The target is dTDP-6-deoxy-L-talose 4-dehydrogenase (NAD(+)) from Pseudomonadota.

Target sequence: MKIAVTGANGYIGRYVLPLLVARGHEVLAISNRVDQTDEAGLRWLEADLLDTEACRRVMIENRSEGLLHLAWYAEHGKFWTAPENFAWMQTTSCLLEAFRDAGGRRAVLAGTCAEYDWSYGYCVEDKTPLAPRSIYGKCKDETRQFAEAFCQANGIGFAWARIFFPYGPGEPEARLLPSVLRSLCLGQPVKCSHGRQFRDFIHVSDAAAALTHLLVTSQKNGAFNIASGEPMRLGALVQLCANHFPEALPIEFGAVPVAADDPPMLVGSAEKLLESGWCPQISVDEGIARYVKHYVDLLRG

Starting binder sequence: SKYLEIAKKELSEDEFKAHEKFLKKFIKELEKDDDEEWKLNMLQWVIGGRKKTEELYSKRTGKKLKKN

Folding the sequences together gives this model.
């Protein structure tokens, strides 16, 4: 199948591309910055999708049967309130129209756990209320509503992927685990919140496999949590990292304040994704072991 | 466990069946903590959401639940 992937040079995109190629698909990897070389079954295309004329031209000229749309403004600490969220809503509408006109048949678009009402700690598709608090969450949920209606009206298979917390090599450096692992590798104290909050951490390779599965294996439509379904205490995850460093100092729990609006729990049901035929391959123990090795190798070399 | 019985009592039969697998994992993690009030608040968050948790906490303690 011919597949267009937006955000292809991003964290999750880099894990999805080899999965699609290995399955014999012809992949068009679209990014606003490309320094990669084409490979058998994988062609790179540099485009500014926020330019709606370029967005339409790219899709019409390259005529893909499948679409994985991962591109969105994602600068850490800024994306929650950024005006770029409104531009990406508009771009996504343009992208879907061009995809239809190009003969597109199935689309998977990246949503977010931020679409849920965070006053509920366990998020179940089609049951937990959608009451996003941020501009980011609101724009994502409005995009989902458009995309769902648009694809249904045009006979396009559609899945909306609400992504929880992917972790693993290549994660943006400003996030929790990169910071913790860097401090451990450098022999510095690890400072943490009280660490009692629960989050849903899913290995990025399992998240990428889920997105691939929803696009090329599953025929199921609707919203799917991209989640492990496993409640993980933040402090337990940080301790698991530290256990790989025999000379690590005790973690300084409570040294970092928790934001007033930070939910004490945010975990996604994985049951809908599991019932669709997806199966996680990487335990948290294995995932953290790989992530530790990545940082040891990185900082030594 | 008392937390599983609370969940059975608070959820409809269909809701409980849909949550049961997760609740067992979650309660297992909760039981690792000694803070009974925190464990109860976390369970109530899962089954009833924040508003109900705040109401029940206020009834039990006479205090306002913190927003973190």
């Amino acid at each position: 199948m011919k597949i267009a992937v937006t955000g292809a040079n991003g964290y999750i995109g880099r894990y999805v591309l080899p999965l699609l190629v290995a399955r014999g698909h012809e992949v068009l990897a679209i990014s606003n910055r490309v320094d990669q070389t084409d490979e058998a079954g994988l062609r790179w295309l540099e485009a500014d999708l926020l330019d709606t004329e370029a967005c339409r031209r790219v899709m019409i000229e390259n005529r893909s049967e499948g679409l994985l749309h991962l591109a969105w403004y994602a600068e850490h600490g800024k994306f929650w309130t950024a005006p770029e969220n409104f531009a990406w809503m508009q771009t996504t509408s343009c992208l879907l129209e061009a995809f239809r006109d190009a003969g597109g048949r199935r689309a998977v678009l990246a949503g977010t756990c931020a679409e849920y009402d965070w006053s509920y700690g366990y998020c179940v598709e089609d049951k937990t209320p959608l009451a996003p608090r941020s501009i980011y969450g609101k724009c994502k949920d409005e995009t989902r509503q458009f995309a769902e209606a648009f694809c249904q009206a045009n006979g396009i298979g559609f899945a909306w992927a609400r992504i929880f917390f992917p972790y693993g090599p290549g994660e943006p450096e400003a996030r929790l685990l990169p910071s913790v692992l860097r401090s451990l590798c450098l022999g510095q104290p690890v400072k943490c919140s009280h660490g009692r909050q629960f989050r849903d951490f899913i290995h990025v390779s399992d998240a990428a496999a889920a997105l691939t599965h929803l696009l090329v294996t599953s025929q199921k439509n609707g919203a799917f949590n991209i989640a492990s379904g496993e409640p993980m205490r933040l402090g337990a995850l940080v301790q698991l990292c530290a256990n790989h460093f025999p000379e690590a100092l005790p973690i300084e729990f409570g040294a970092v304040p928790v934001a007033a609006d930070d939910p004490p729990m945010l975990v996604g049901s994985a049951e809908k994704l599991l019932e669709s035929g997806w199966c996680p391959q990487i335990s948290v123990d294995e995932g953290i072991a790989r992530y530790v090795k990545h940082y040891v190798d990185l900082l030594r070399g | 466990s008392k937390y599983l019985e609370i969940a059975k009592k608070e959820l409809s039969e269909d809701e409980f069946k849909a949550h049961e697998k997760f609740l067992k994992k979650f309660i297992k993690e909760l039981e690792k903590d000694d803070d009974e009030e925190w464990k109860l608040n976390m369970l109530q968050w899962v089954i009833g959401g924040r508003k109900k948790t705040e109401e029940l906490y206020s009834k039990r303690t006479g205090k306002k639940l913190k927003k973190n």

All structures and binding outcomes described here are computed predictions, not measurements.

Trial 1 makes the substitution Glu29Asp in the binder's second helix, and predicted affinity falls. The shorter side chain still rests against target Phe198 and gains a salt bridge to target Arg233, but binder Leu30 loses contact with Phe198. That loss may outweigh the new charge pair. The starting design remains the baseline.

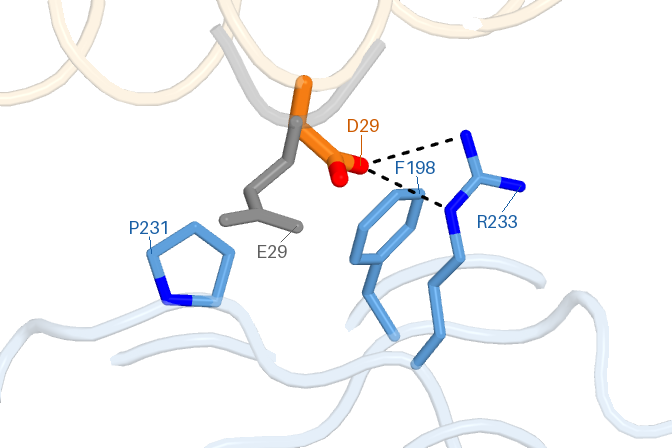
Glu29Asp near target Phe198, Pro231 and Arg233, with the old side chain in gray, the new one in orange and target residues in blue. These views use one predicted model apiece and draw its polar contacts as dashes; only those that persist from model to model count as bonds in the text.

Trial 2 combines Asp33Asn and Asn68Arg, and the variant underperforms in silico. Asp33, in a binder loop, forms salt bridges with target Arg196 and Arg233, whereas neutral Asn only grazes Arg196. At the C-terminus, Arg68 gains a contact with target Ala260. The missing charge is the likelier cause, although the substitutions are not separated. Neither is kept.

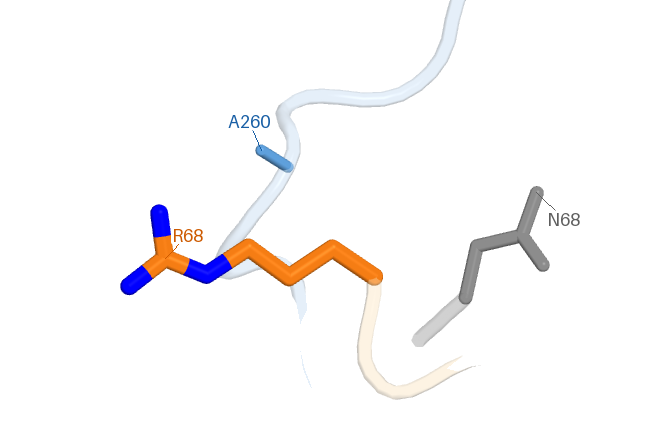
Asn68Arg near target Ala260, with the old binder laid onto the new pose.

Trial 3 introduces Phe22Val and Trp45Ala, giving a design expected to be a much weaker binder. In the baseline, Phe22 lies against target Tyr122, Pro231, Met265 and Val267, while Trp45, in the third helix, contacts target Tyr120 and Pro264 and hydrogen-bonds to the Ser119 backbone. The variant has no reliably predicted binding mode, plausibly because removing both rings strips away too much nonpolar surface. The baseline stands.

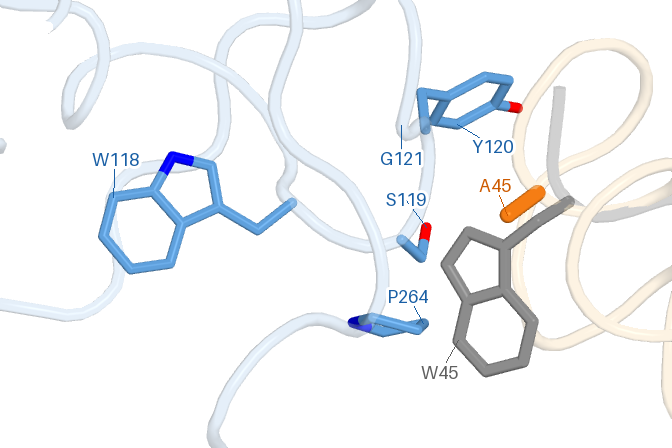
Trp45Ala near target Trp118, Ser119, Tyr120, Gly121 and Pro264.

Trial 4 pairs Gly49Asn with Arg50Lys, and predicted affinity rises sharply. Gly49 hardly reaches the target, but Asn hydrogen-bonds to the backbone of target Ser119 and Tyr120 and lies against Tyr120. Position 50 exchanges its contacts with Ser119 for one with target Tyr122. The binder also shifts, so that its Glu29 contacts target Met232 and hydrogen-bonds to the Arg233 backbone. An amide that satisfies exposed backbone groups is an attractive explanation, but the credit belongs to the pair, which enters the baseline.

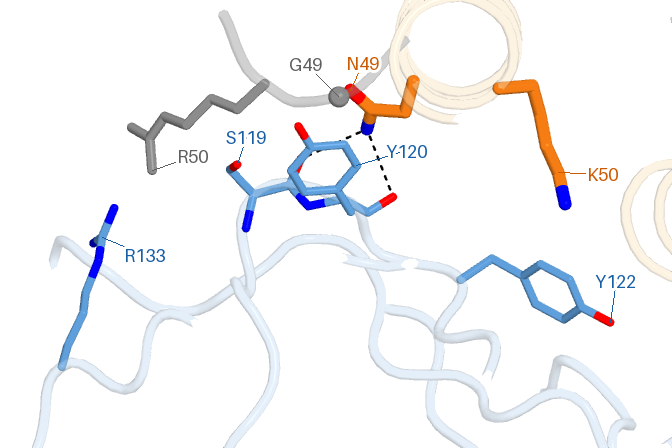
Gly49Asn and Arg50Lys near target Ser119, Tyr120, Tyr122 and Arg133.

Trial 5 tests Trp38Phe with Asn49Met, and the modelled interaction gets much weaker. Phe38, like Trp, rests on target Arg196. Met49 still touches target Tyr120, but its side chain cannot replace the amide's hydrogen bonds, and binder Glu29 loses its hold on target Met232 and Arg233. These polar losses probably drive the result, and the pair is dropped.

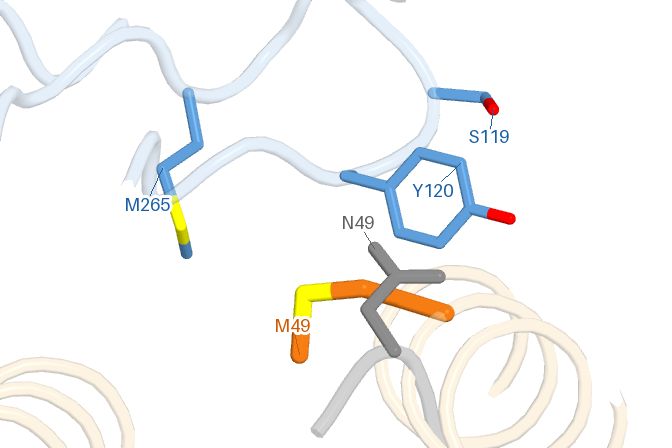
Asn49Met near target Ser119, Tyr120 and Met265.

Trial 6 applies Glu54Ile and Leu56Ile to the third helix, and the design comes out behind in the prediction. Ile56 sits more closely against target Tyr120 and Pro129 than Leu does, but Ile54 gives up the salt bridge to target Lys127 and finds no lasting contact. The added packing apparently does not compensate, and the baseline is unchanged.

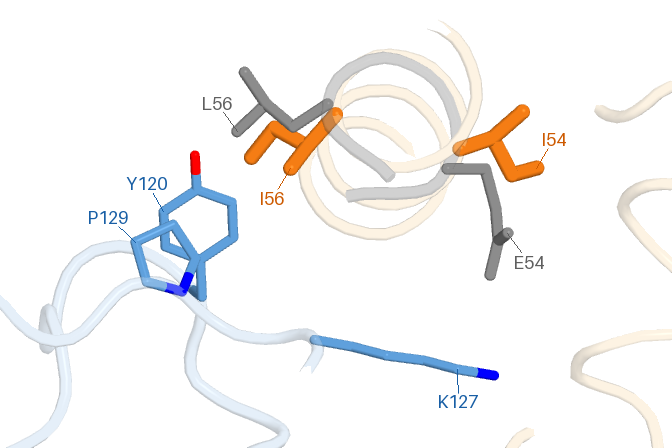
Leu56Ile and Glu54Ile near target Tyr120, Lys127 and Pro129.

Trial 7 makes Trp45Tyr, and predicted affinity is essentially unchanged. Trp spreads across target Ser119, Tyr120, Gly121, Pro264 and Met265. Tyr keeps the Pro264 contact and adds a hydrogen bond to the Ser119 backbone, which may offset its smaller surface. Trp45 is retained.

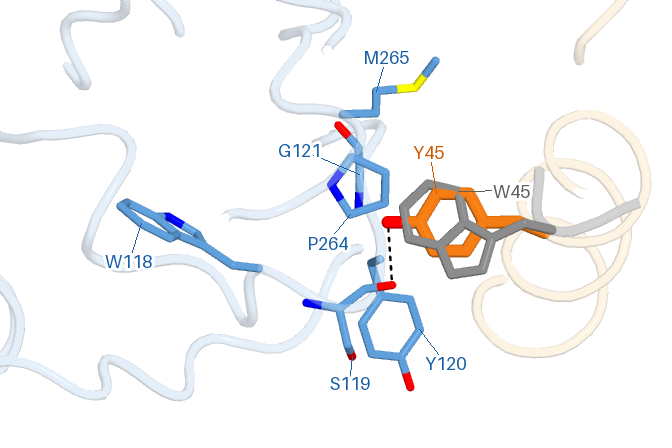
Trp45Tyr near target Trp118, Ser119, Tyr120, Gly121, Pro264 and Met265.

Trial 8 combines Phe22Tyr and Lys32Leu, and the variant underperforms badly in silico. No dependable binding mode emerges, so there are no new contacts to interpret. Lys32 only brushes target Arg233, whereas Phe22 is seated against target Tyr122, Pro231 and Met265. A hydroxyl may fit poorly in that largely nonpolar patch, but Leu32 cannot be ruled out as the cause. Both are discarded.

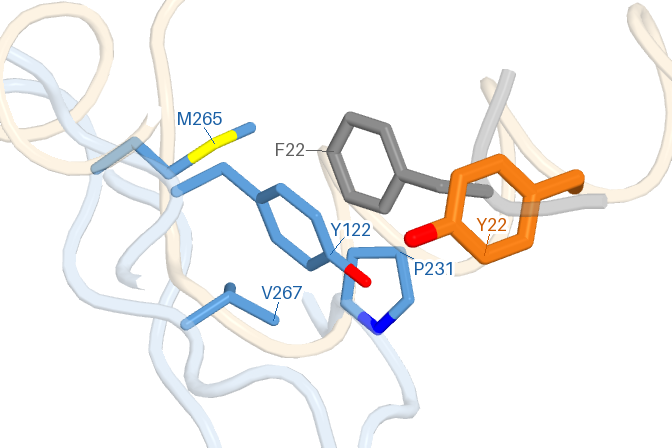
Phe22Tyr, laid onto the earlier design's pose, near target Tyr122, Pro231, Met265 and Val267.

Trial 9 reverses a charge with Glu29Arg, and predicted affinity falls steeply. Glu29 contacts target Phe198 and Met232 and engages Arg233 through hydrogen bonds and a salt bridge. Arg29 turns instead to target Glu230 and Pro231, and the binder shifts. Its new salt bridge with Glu230 seems a poor replacement for the network around the positively charged Arg233. Glu29 stays.

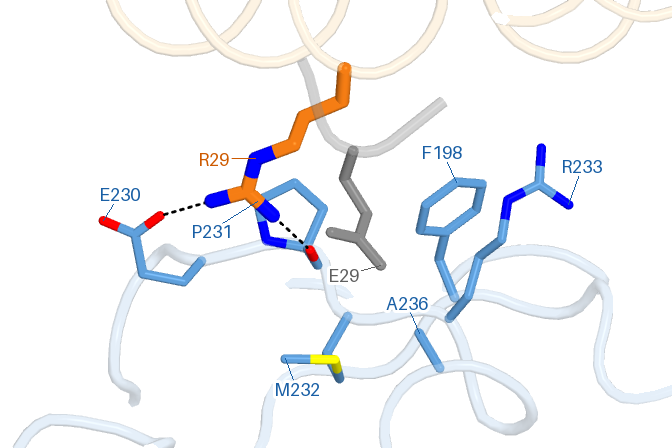
Glu29Arg near target Phe198, Glu230, Pro231, Met232, Arg233 and Ala236.

Trial 10 introduces Glu29Phe and Thr53Val, and the design comes out far behind in the prediction. Phe29 lies against target Phe198 and Pro231 but makes none of the polar contacts with Arg233, and the binder again shifts. Val53 loses the contact that Thr makes with target Lys127. The result is consistent with a need for Glu at position 29, although Val53 may contribute. Neither is carried forward.

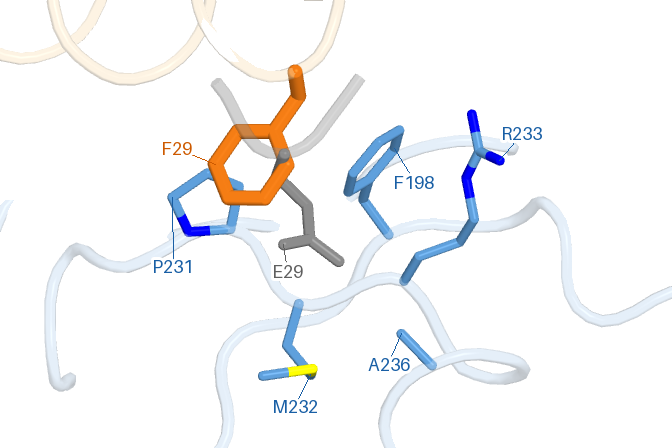
Glu29Phe near target Phe198, Pro231, Met232, Arg233 and Ala236.

Trial 11 makes Tyr57Asp in the third helix, and the modelled interaction gets stronger. Tyr simply leans on target Lys127, while Asp keeps that contact and adds a salt bridge. The charge pairing probably explains the gain, which comes despite the loss of a bridge between binder Asp34 and target Arg196. Asp57 joins the baseline.

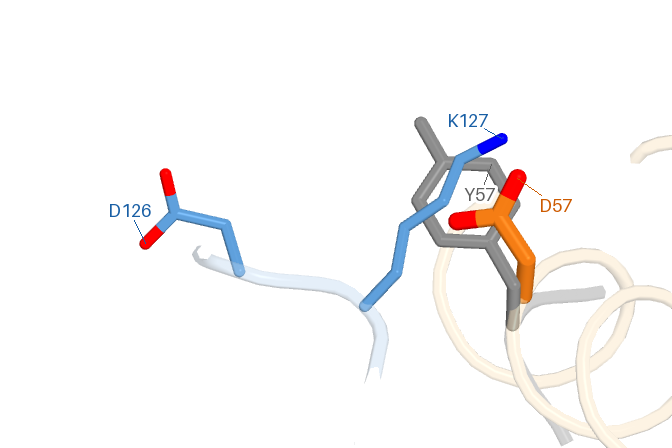
Tyr57Asp near target Asp126 and Lys127.

Trial 12 tests Phe22Trp, and the variant performs about as well as the baseline in silico. The larger ring keeps target Tyr122, Pro231 and Met265, reaches Val267 and hydrogen-bonds to the Gly229 backbone. Meanwhile, binder Lys21 loses its salt bridge to target Glu271, which may cancel the benefit. Phe22 is retained.

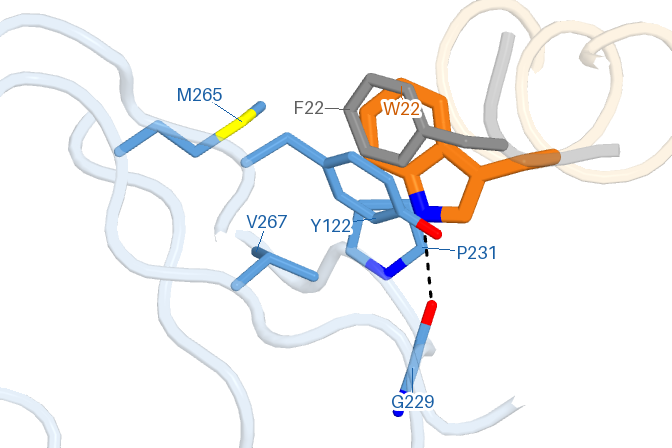
Phe22Trp near target Tyr122, Gly229, Pro231, Met265 and Val267.

Trial 13 pairs Val46Ile with Asp57Glu, and the result is expected to be a weaker binder. Ile46 makes fuller contact with target Met265. Glu57 still touches target Lys127 but forms no salt bridge, and binder Glu29 loses its hydrogen bond to the target Arg233 backbone. The longer acid may place its charge less well, though its effect is not isolated. The baseline holds.

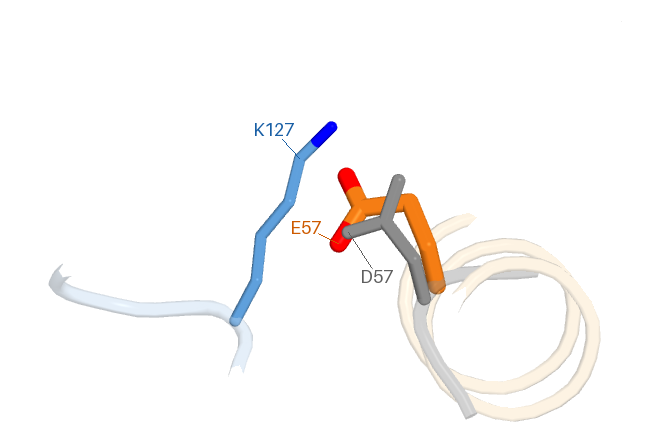
Asp57Glu near target Lys127.

Trial 14 combines Trp38Phe and Lys50Val, and predicted affinity rises. Phe38 keeps target Arg196 but loses Phe198. Val50 makes no persistent target contact, and binder His19 now touches target Tyr122, which Lys50 has left. These contacts do not readily explain the gain, but it does point to Asn49Met as the likelier problem in trial 5. Both substitutions are kept.

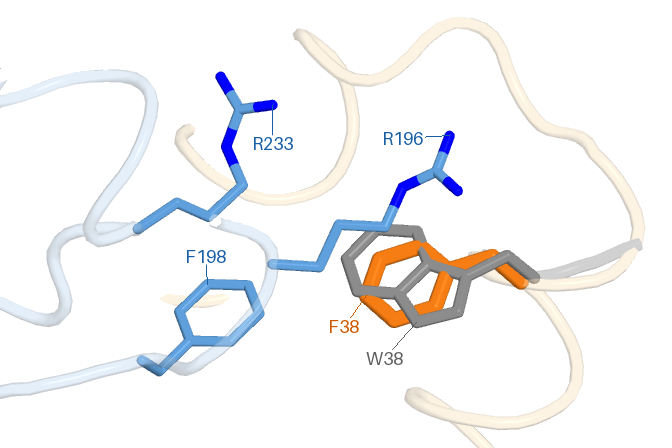
Trp38Phe near target Arg196, Phe198 and Arg233.

The design from trial 14 is the best overall. It differs from the start by Trp38Phe, Gly49Asn, Arg50Val and Tyr57Asp, has a confidently modelled interface, and is expected to be a much stronger binder.

Final binder sequence: SKYLEIAKKELSEDEFKAHEKFLKKFIKELEKDDDEEFKLNMLQWVIGNVKKTEELDSKRTGKKLKKN

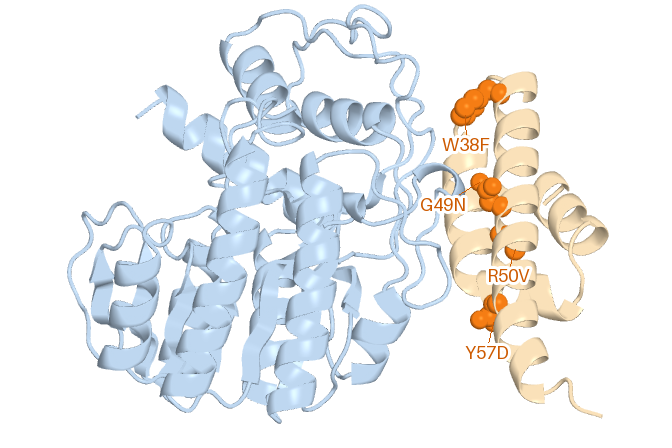
The final complex, with the target in pale blue, the binder in pale orange and side chains that differ from the start as orange spheres.

The predictions favor a binder that covers the target's nonpolar patch of Tyr122, Phe198, Pro231, Pro264 and Met265, here with Phe22, Phe26, Leu30, Met42, Trp45 and Val46. Large aromatics suit positions 22 and 45, where Trp and Tyr, respectively, do about as well as the originals.

Around that patch, the predictions favor acids facing the target's basic residues: Glu29 at Arg233, Asp33 to Asp35 at Arg196, and Glu54 and Asp57 near Lys127, although the Asp57 salt bridge is absent from the final model. Binder Asn49 supplies hydrogen bonds to the backbone of target Ser119 and Tyr120, while position 50 needs no direct contact.

The models argue against shortening Glu29 or reversing its charge. On the less certain evidence of paired substitutions, they also disfavor neutral residues at 29, 33 and 54, Met at 49, Glu at 57, Tyr at 22, and small side chains at both 22 and 45. An added contact does not by itself raise predicted affinity, particularly when an existing salt bridge or hydrogen bond is lost with it.